Biochemist: The target is accessory secretory protein Asp3 from Lactococcus: MNFEVKWTPEMMEYYKHGSTVEHLEGKQVVFFKNNMLSPGATLAKWISNPNYQGGRGFMQLPLLEKGKRYQVKLQAKASPKPEPLLKITFYNRVEEVIGIQIISKGKGHFTYPMRAYAYAIELLNHGIQELFFQSIVIASDSR

The starting minibinder is: QNTIDLSRFSKREFEELMRFFPEFLGSPGFQGARSFAFFRNNRSFRRFYRRFKRLARRFGLDEEDATAILIVLLSQFQQ

In silico complex, binder last:
């Protein structure tokens, strides 16, 4: 599996206050600018839809298999560096957090917990002013 | 290498890492901060960050990992 998480114009969960957001290159790249972000502010957030039935609406994040390992890579360029952190949060069926994985330096891996029902991915500000965002790639780790 | 699993910490270890964080968040030096540059130049933040890094090093965390954990903790107080 190889899925590209996109920042679409329909996206509702991003930091809006004082932000400039431009969809460039035929909507393949998002330019985000904000000079007033606090460290730790969530720039953008994607949430899995566990009730999604494929093709019945847009899907922000792919459906993942319990117990399976995935690679994740941020395809973005920040100014100034470093690029945002990826925070992956796993939830059980009653929306309780059951795990958090943090990926620094734009690339890492995680295992989808056996007890996970849903997950979210957040870009966390690490001191940027500008971001050119292309995608977050989630791929099977076929070790 | 660049993945930090917060579940690796015991409840006691996590509480020790968090020990000074609420005090800092309530400090006058933090309340006006709006940007990373402001945080970096803030005396209260630098003092807190120095203490936090020293404590995190006791748990085997390098400076990058400690900074990443701090960023995640800050995100939780902005919700």

Structural biologist: Every structure and outcome here is a prediction, with no measurement behind it.

Biochemist: What does Q79→E do to the binder?

Structural biologist: It is predicted to be neutral, so the starting design remains our reference. With or without the extra C-terminal charge, the binder cannot be placed reliably on the target.

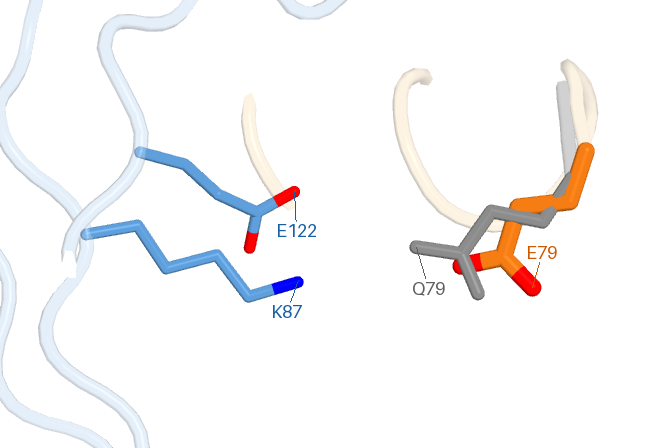
Q79→E near target K87 and E122, with the old side chain gray, the new one orange and target residues blue. Here and below, any dashes link polar atoms that lie close in one sampled model; the discussion ignores those that don't recur across predictions.

Biochemist: And A68→V/L74→P, in helix 4?

Structural biologist: Predicted binding is about the same, and neither is kept. Proline usually disrupts helices, but the docking remains too uncertain to interpret.

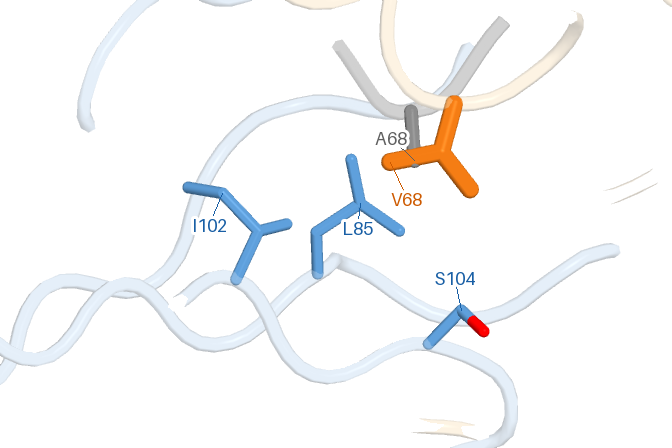
A68→V with target L85, I102 and S104.

Biochemist: What about D5→A/E64→L/I71→D?

Structural biologist: That variant is expected to hurt and is dropped. It removes acids from strand 1 and helix 4 and charges a hydrophobic helix position, but there are no dependable contacts to explain the result.

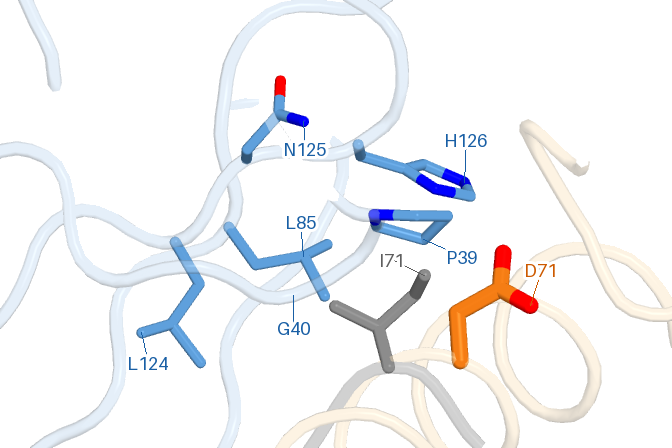
I71→D with target P39, L85 and H126.

Biochemist: Next is Q1→D/A68→I/Q76→M.

Structural biologist: This is predicted to boost binding and becomes the reference. A defined interface appears: binder D1 hydrogen-bonds to target H109, I68 rests against target L85 and S104, and M76 grazes target K87 and I100. Extra hydrophobic surface may seat helix 4, though no single mutation can take the credit.

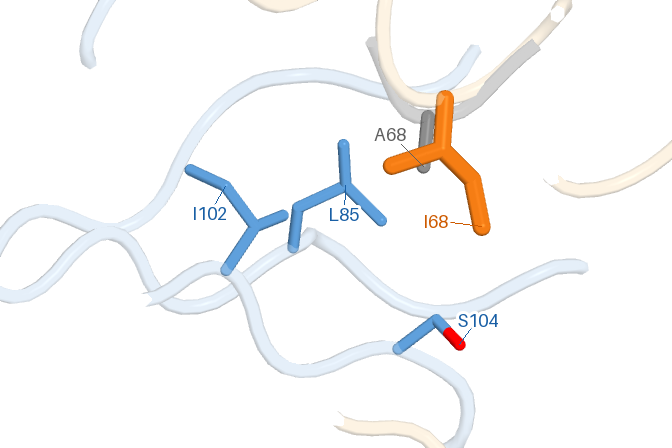
A68→I with target L85, I102 and S104.

Biochemist: How does F30→Y/S75→N fare?

Structural biologist: It is a better predicted binder, and both mutations carry forward. Binder S75 lies against target G40 and L124. The longer asparagine keeps those contacts and adds hydrogen bonds to target T42, K87 and the G40 backbone. That network is a plausible cause, since neither ring at binder loop position 30 makes lasting contact, but the mutations are not separated.

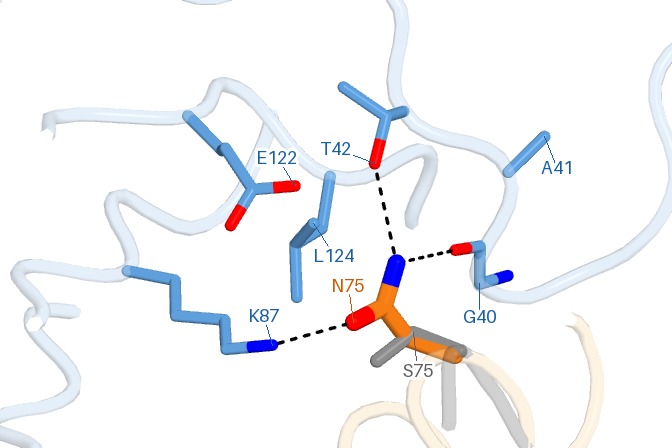
S75→N with target G40, T42, K87 and L124.

Biochemist: And R34→E/I71→T?

Structural biologist: The pair is predicted to be deleterious, so the reference stands. Binder loop residue 34 trades packing against target M36 for a backbone hydrogen bond with target S38. Binder T71 keeps isoleucine's contacts with target L85 and H126 and adds a hydrogen bond to the histidine. The charge reversal or lost packing may outweigh the new bonds.

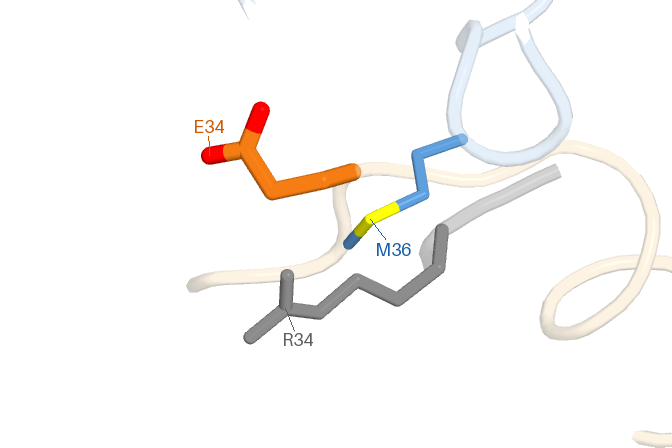
R34→E with target M36.

Biochemist: What happens with A33→M/V72→A/N75→H?

Structural biologist: It is expected to be a weaker binder and is set aside. Binder residue 33 still skims target S38, residue 72 meets target I102 with less hydrophobic bulk, and T3 gains contact with target Q101. Binder H75 bonds to target G40 and K87 but loses T42, so the ring may fit this polar site less well than an amide.

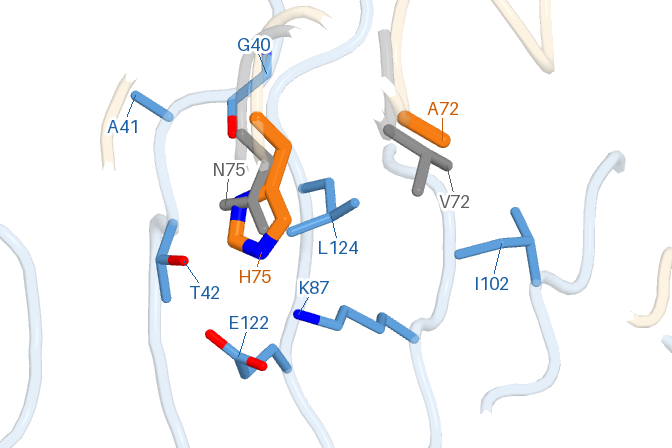
N75→H and V72→A with target G40, T42, K87 and I102.

Biochemist: What about L6→M/I71→T?

Structural biologist: This is expected to help and becomes the reference. Like leucine, binder M6 pairs its backbone with target I100 and packs against I100 and I102. Binder T71 again adds a hydrogen bond to target H126, which suits its hydroxyl. That casts suspicion on R34→E in the earlier pair, although threonine's own effect is not isolated.

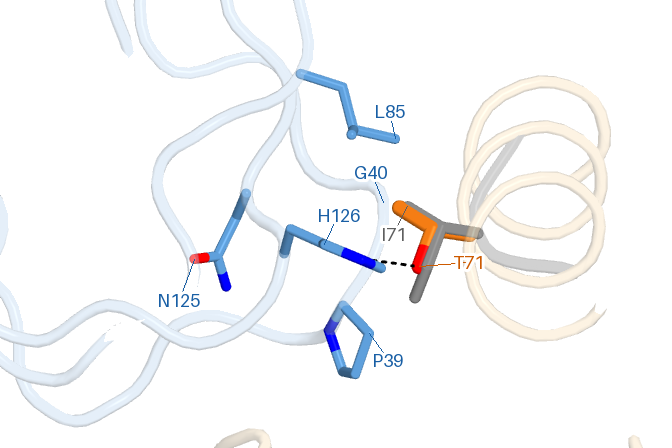
I71→T with target P39, L85 and H126.

Biochemist: And F14→Q alone?

Structural biologist: It is predicted to be beneficial and is kept. The contacts don't explain why: neither residue at this helix 1 position engages the target consistently, and binder Q78 loses a hydrogen bond to the target's P39 backbone.

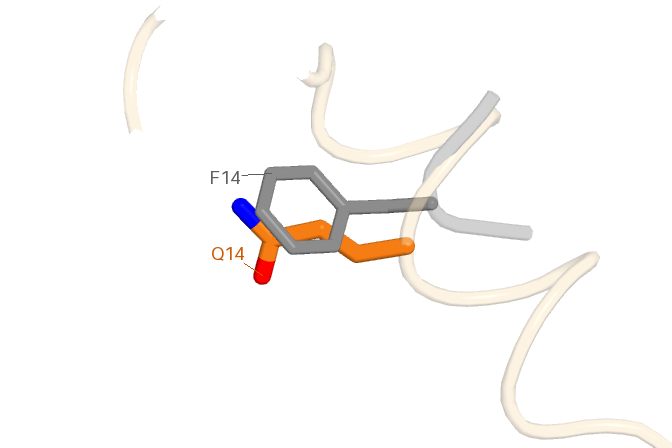
F14→Q, with no target residue close enough to draw.

Biochemist: What about M18→L, in the same helix?

Structural biologist: That is predicted to diminish binding, so methionine stays. Neither side chain holds a target contact, but binder F36 loses its packing against target H126, suggesting an indirect effect through the fold.

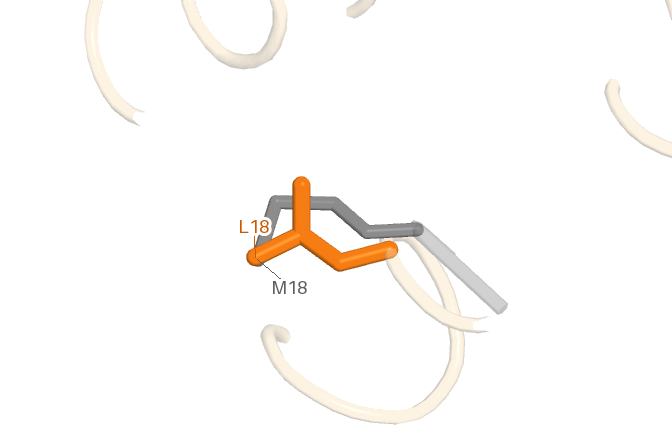
M18→L, with no target residue within drawing range.

Biochemist: How about I4→L/Y49→R?

Structural biologist: It is a poorer predicted binder and is discarded. Binder residue 4 keeps its backbone pairing with target I102, while residue 49, in helix 3, has no stable contact either way. Binder F39 gains target S38, but R34 leaves target M36, and F36 stops packing against target P39 and H126. The mutations may shift the region around helix 2.

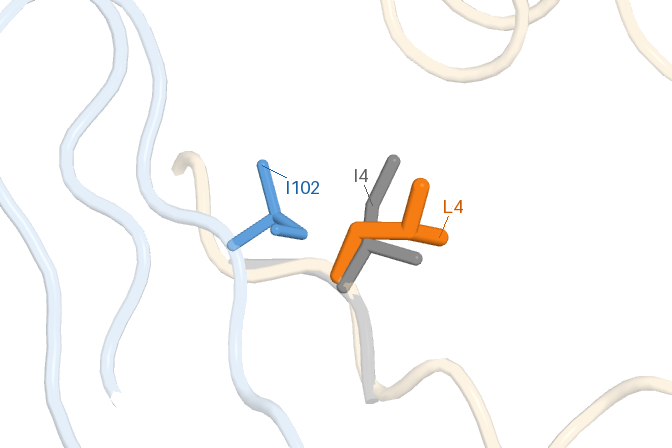
I4→L with target I102.

Biochemist: Next is N2→Q/N75→Y.

Structural biologist: This is predicted to be strongly deleterious, and both asparagines stay. In the reference, binder N2 hydrogen-bonds through the backbone with target S104 and packs against S104 and K105, while binder N75 holds its polar network. The variant has no trustworthy binding mode. Tyrosine may be too bulky beside target G40, though glutamine could contribute too.

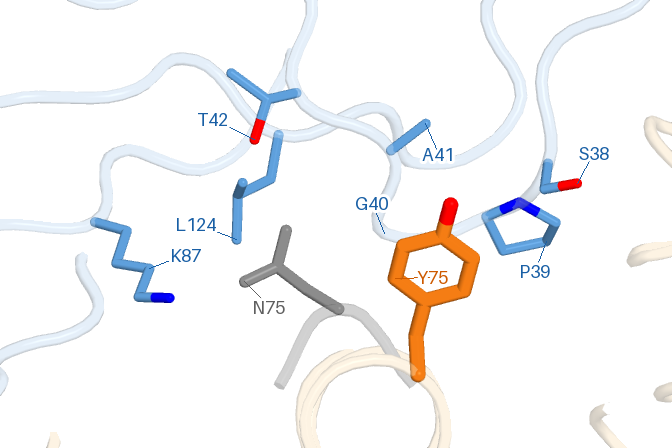
N75→Y with target G40, T42, K87 and L124.

Biochemist: What does T67→R do?

Structural biologist: It is predicted to be neutral, leaving the reference unchanged. Threonine in helix 4 sits against target H126, whereas arginine only brushes it, so that contact seems to matter little.

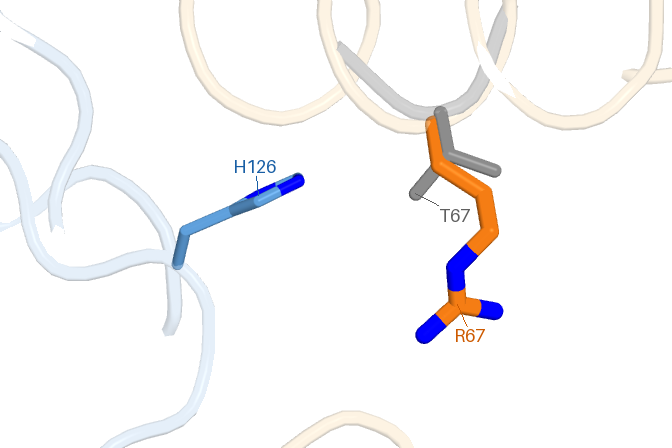
T67→R with target H126.

Biochemist: And D1→Q/I68→V/L74→D?

Structural biologist: That is expected to be a much weaker binder and is dropped. Binder residues 1 and 3 stop packing against target H109, and the shorter V68 keeps target L85 but loses S104. Binder D74 puts a charge by target P39 and G40, where leucine lightly meets the proline. Lost packing and a poorly placed acid may both cost, even though binder Q78 regains its bond to target P39.

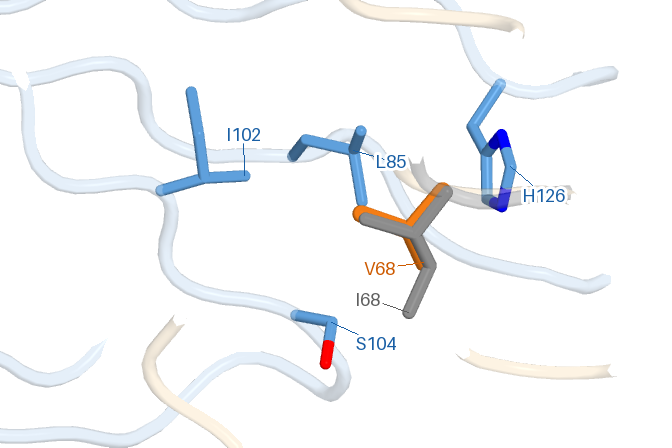
I68→V with target L85, I102, S104 and H126.

Biochemist: What about D1→V/N2→L/L74→F?

Structural biologist: It is predicted to diminish binding sharply, so the reference holds. Binder V1 moves from target H109 to K107 and G108, and binder L2 retains only backbone pairing with target S104. Binder T3 loses target H109, and D5 loses its hydrogen bond to target Q101. Closer packing of binder F74 against target P39, with binder Q78 bonding there again, apparently cannot offset a loosened N-terminus.

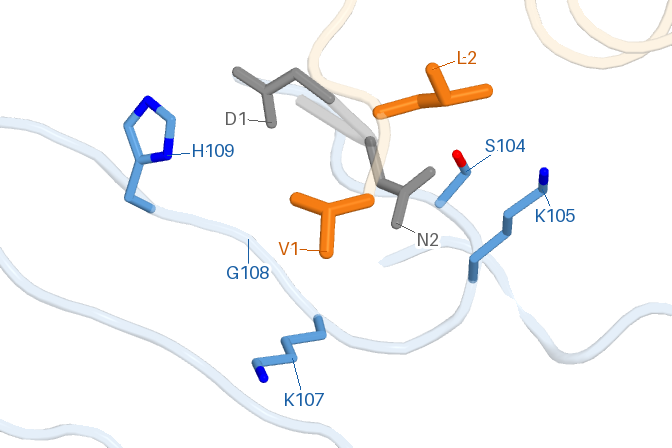
N2→L and D1→V with target S104, K105, K107, G108 and H109.

Biochemist: How does F21→Y/F39→M/T67→R fare?

Structural biologist: It is expected to be a stronger binder and becomes the reference. Binder residue 21 still lacks a persistent contact, M39 replaces phenylalanine against target P39, and R67 again just grazes target H126. Binder R34 gains a backbone bond with target S38, while S35 takes over its contact with target M36. Flexible methionine may let that loop settle. Since T67→R alone is predicted to be neutral, the gain probably involves the other mutations.

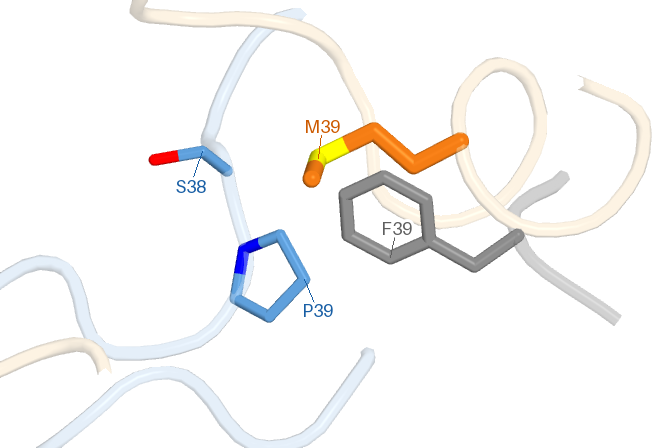
F39→M with target S38 and P39.

Biochemist: And N2→D/M6→T/S35→T?

Structural biologist: These are expected to hurt badly, and none is kept. Binder D2 retains its backbone bonds with target S104 but no longer packs against it. Binder T6 loses target I100, backbone pairing included, and hardly reaches I102. Binder T35 turns from target M36 to Q129, and R34 returns to target M36, giving up S38. Binder D5 and M76 also lose packing against target Q101 and I100, respectively. Threonine may be too short at position 6, but the blame cannot be apportioned.

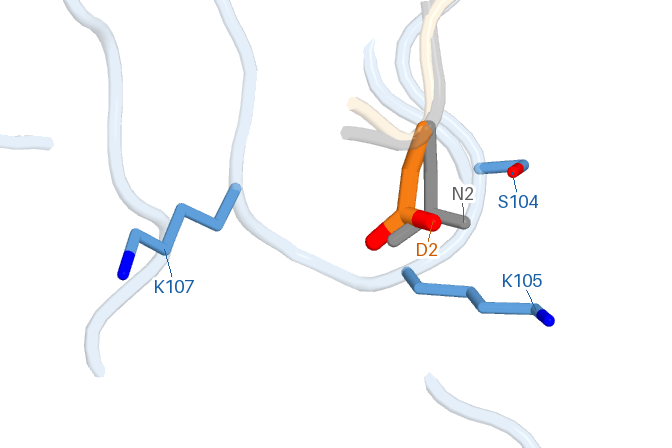
N2→D with target S104, K105 and K107.

Biochemist: What does T3→Y do?

Structural biologist: It gives a far poorer predicted binder, so threonine stays. In strand 1, T3 nestles against target H109 and hydrogen-bonds to its backbone. Tyrosine lies against target Q101 instead, and binder N2 loses a backbone hydrogen bond to target S104. The site seems to need a hydroxyl held close to the main chain.

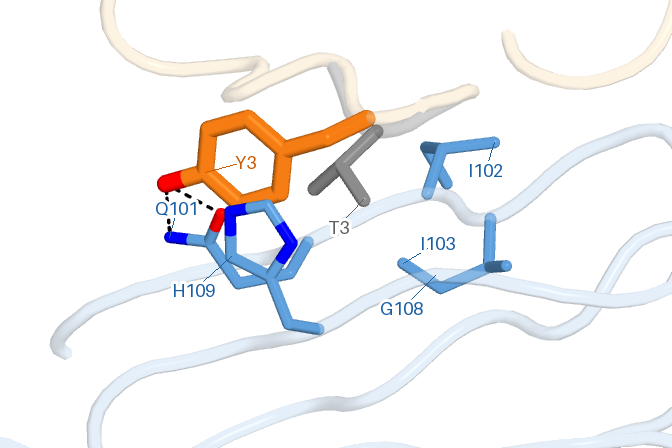
T3→Y with target Q101, I103 and H109.

Biochemist: Which design is best overall?

Structural biologist: The one carrying Q1→D/L6→M/F14→Q/F21→Y/F30→Y/F39→M/T67→R/A68→I/I71→T/S75→N/Q76→M. It is a far better predicted binder than the start, with a confidently modelled interface.

Its sequence is: DNTIDMSRFSKREQEELMRFYPEFLGSPGYQGARSFAFMRNNRSFRRFYRRFKRLARRFGLDEEDARIILTVLLNMFQQ

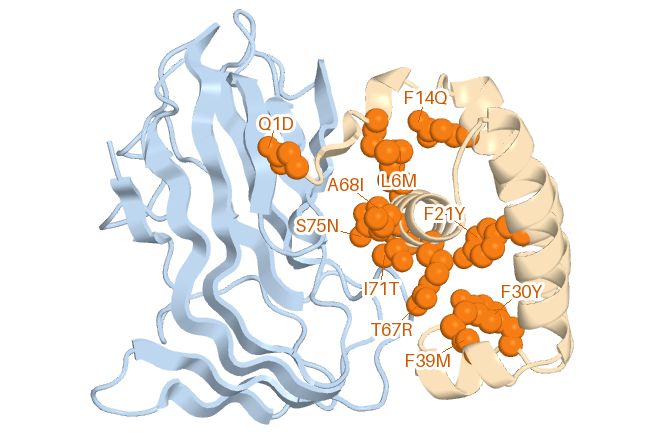
The whole final complex, with the target pale blue, the binder pale orange and side chains that differ from the start as orange spheres.

Biochemist: So what does this target want from a binder?

Structural biologist: The predictions favor an extended N-terminus whose residues 2, 4 and 6 pair their backbones with target S104, I102 and I100. Compact polar side chains suit it: D1 and T3 at target H109, N2 at target S104 and K105, and D5 at target Q101. Position 6 favors a long hydrophobic one.

In helix 4, they favor hydrophobic I68, V72, L74 and M76 against target L85, I102, P39 and I100, respectively. Among these, N75 offers an amide to target G40, T42 and K87, and T71 a hydroxyl to target H126, while E64 forms a salt bridge with target K105. Binder residues 34 to 36 and M39 cover target M36 through P39, with F36 also reaching target H126 and G127.

The clearest thing to avoid is a large ring at binder position 3. Combined mutations also argue against rings at 75, a short side chain at 6, hydrophobic residues at 1 and 2, and acids at 34 or 74. Positions off the interface, such as 14 and 18, need care too, since they also change predicted binding.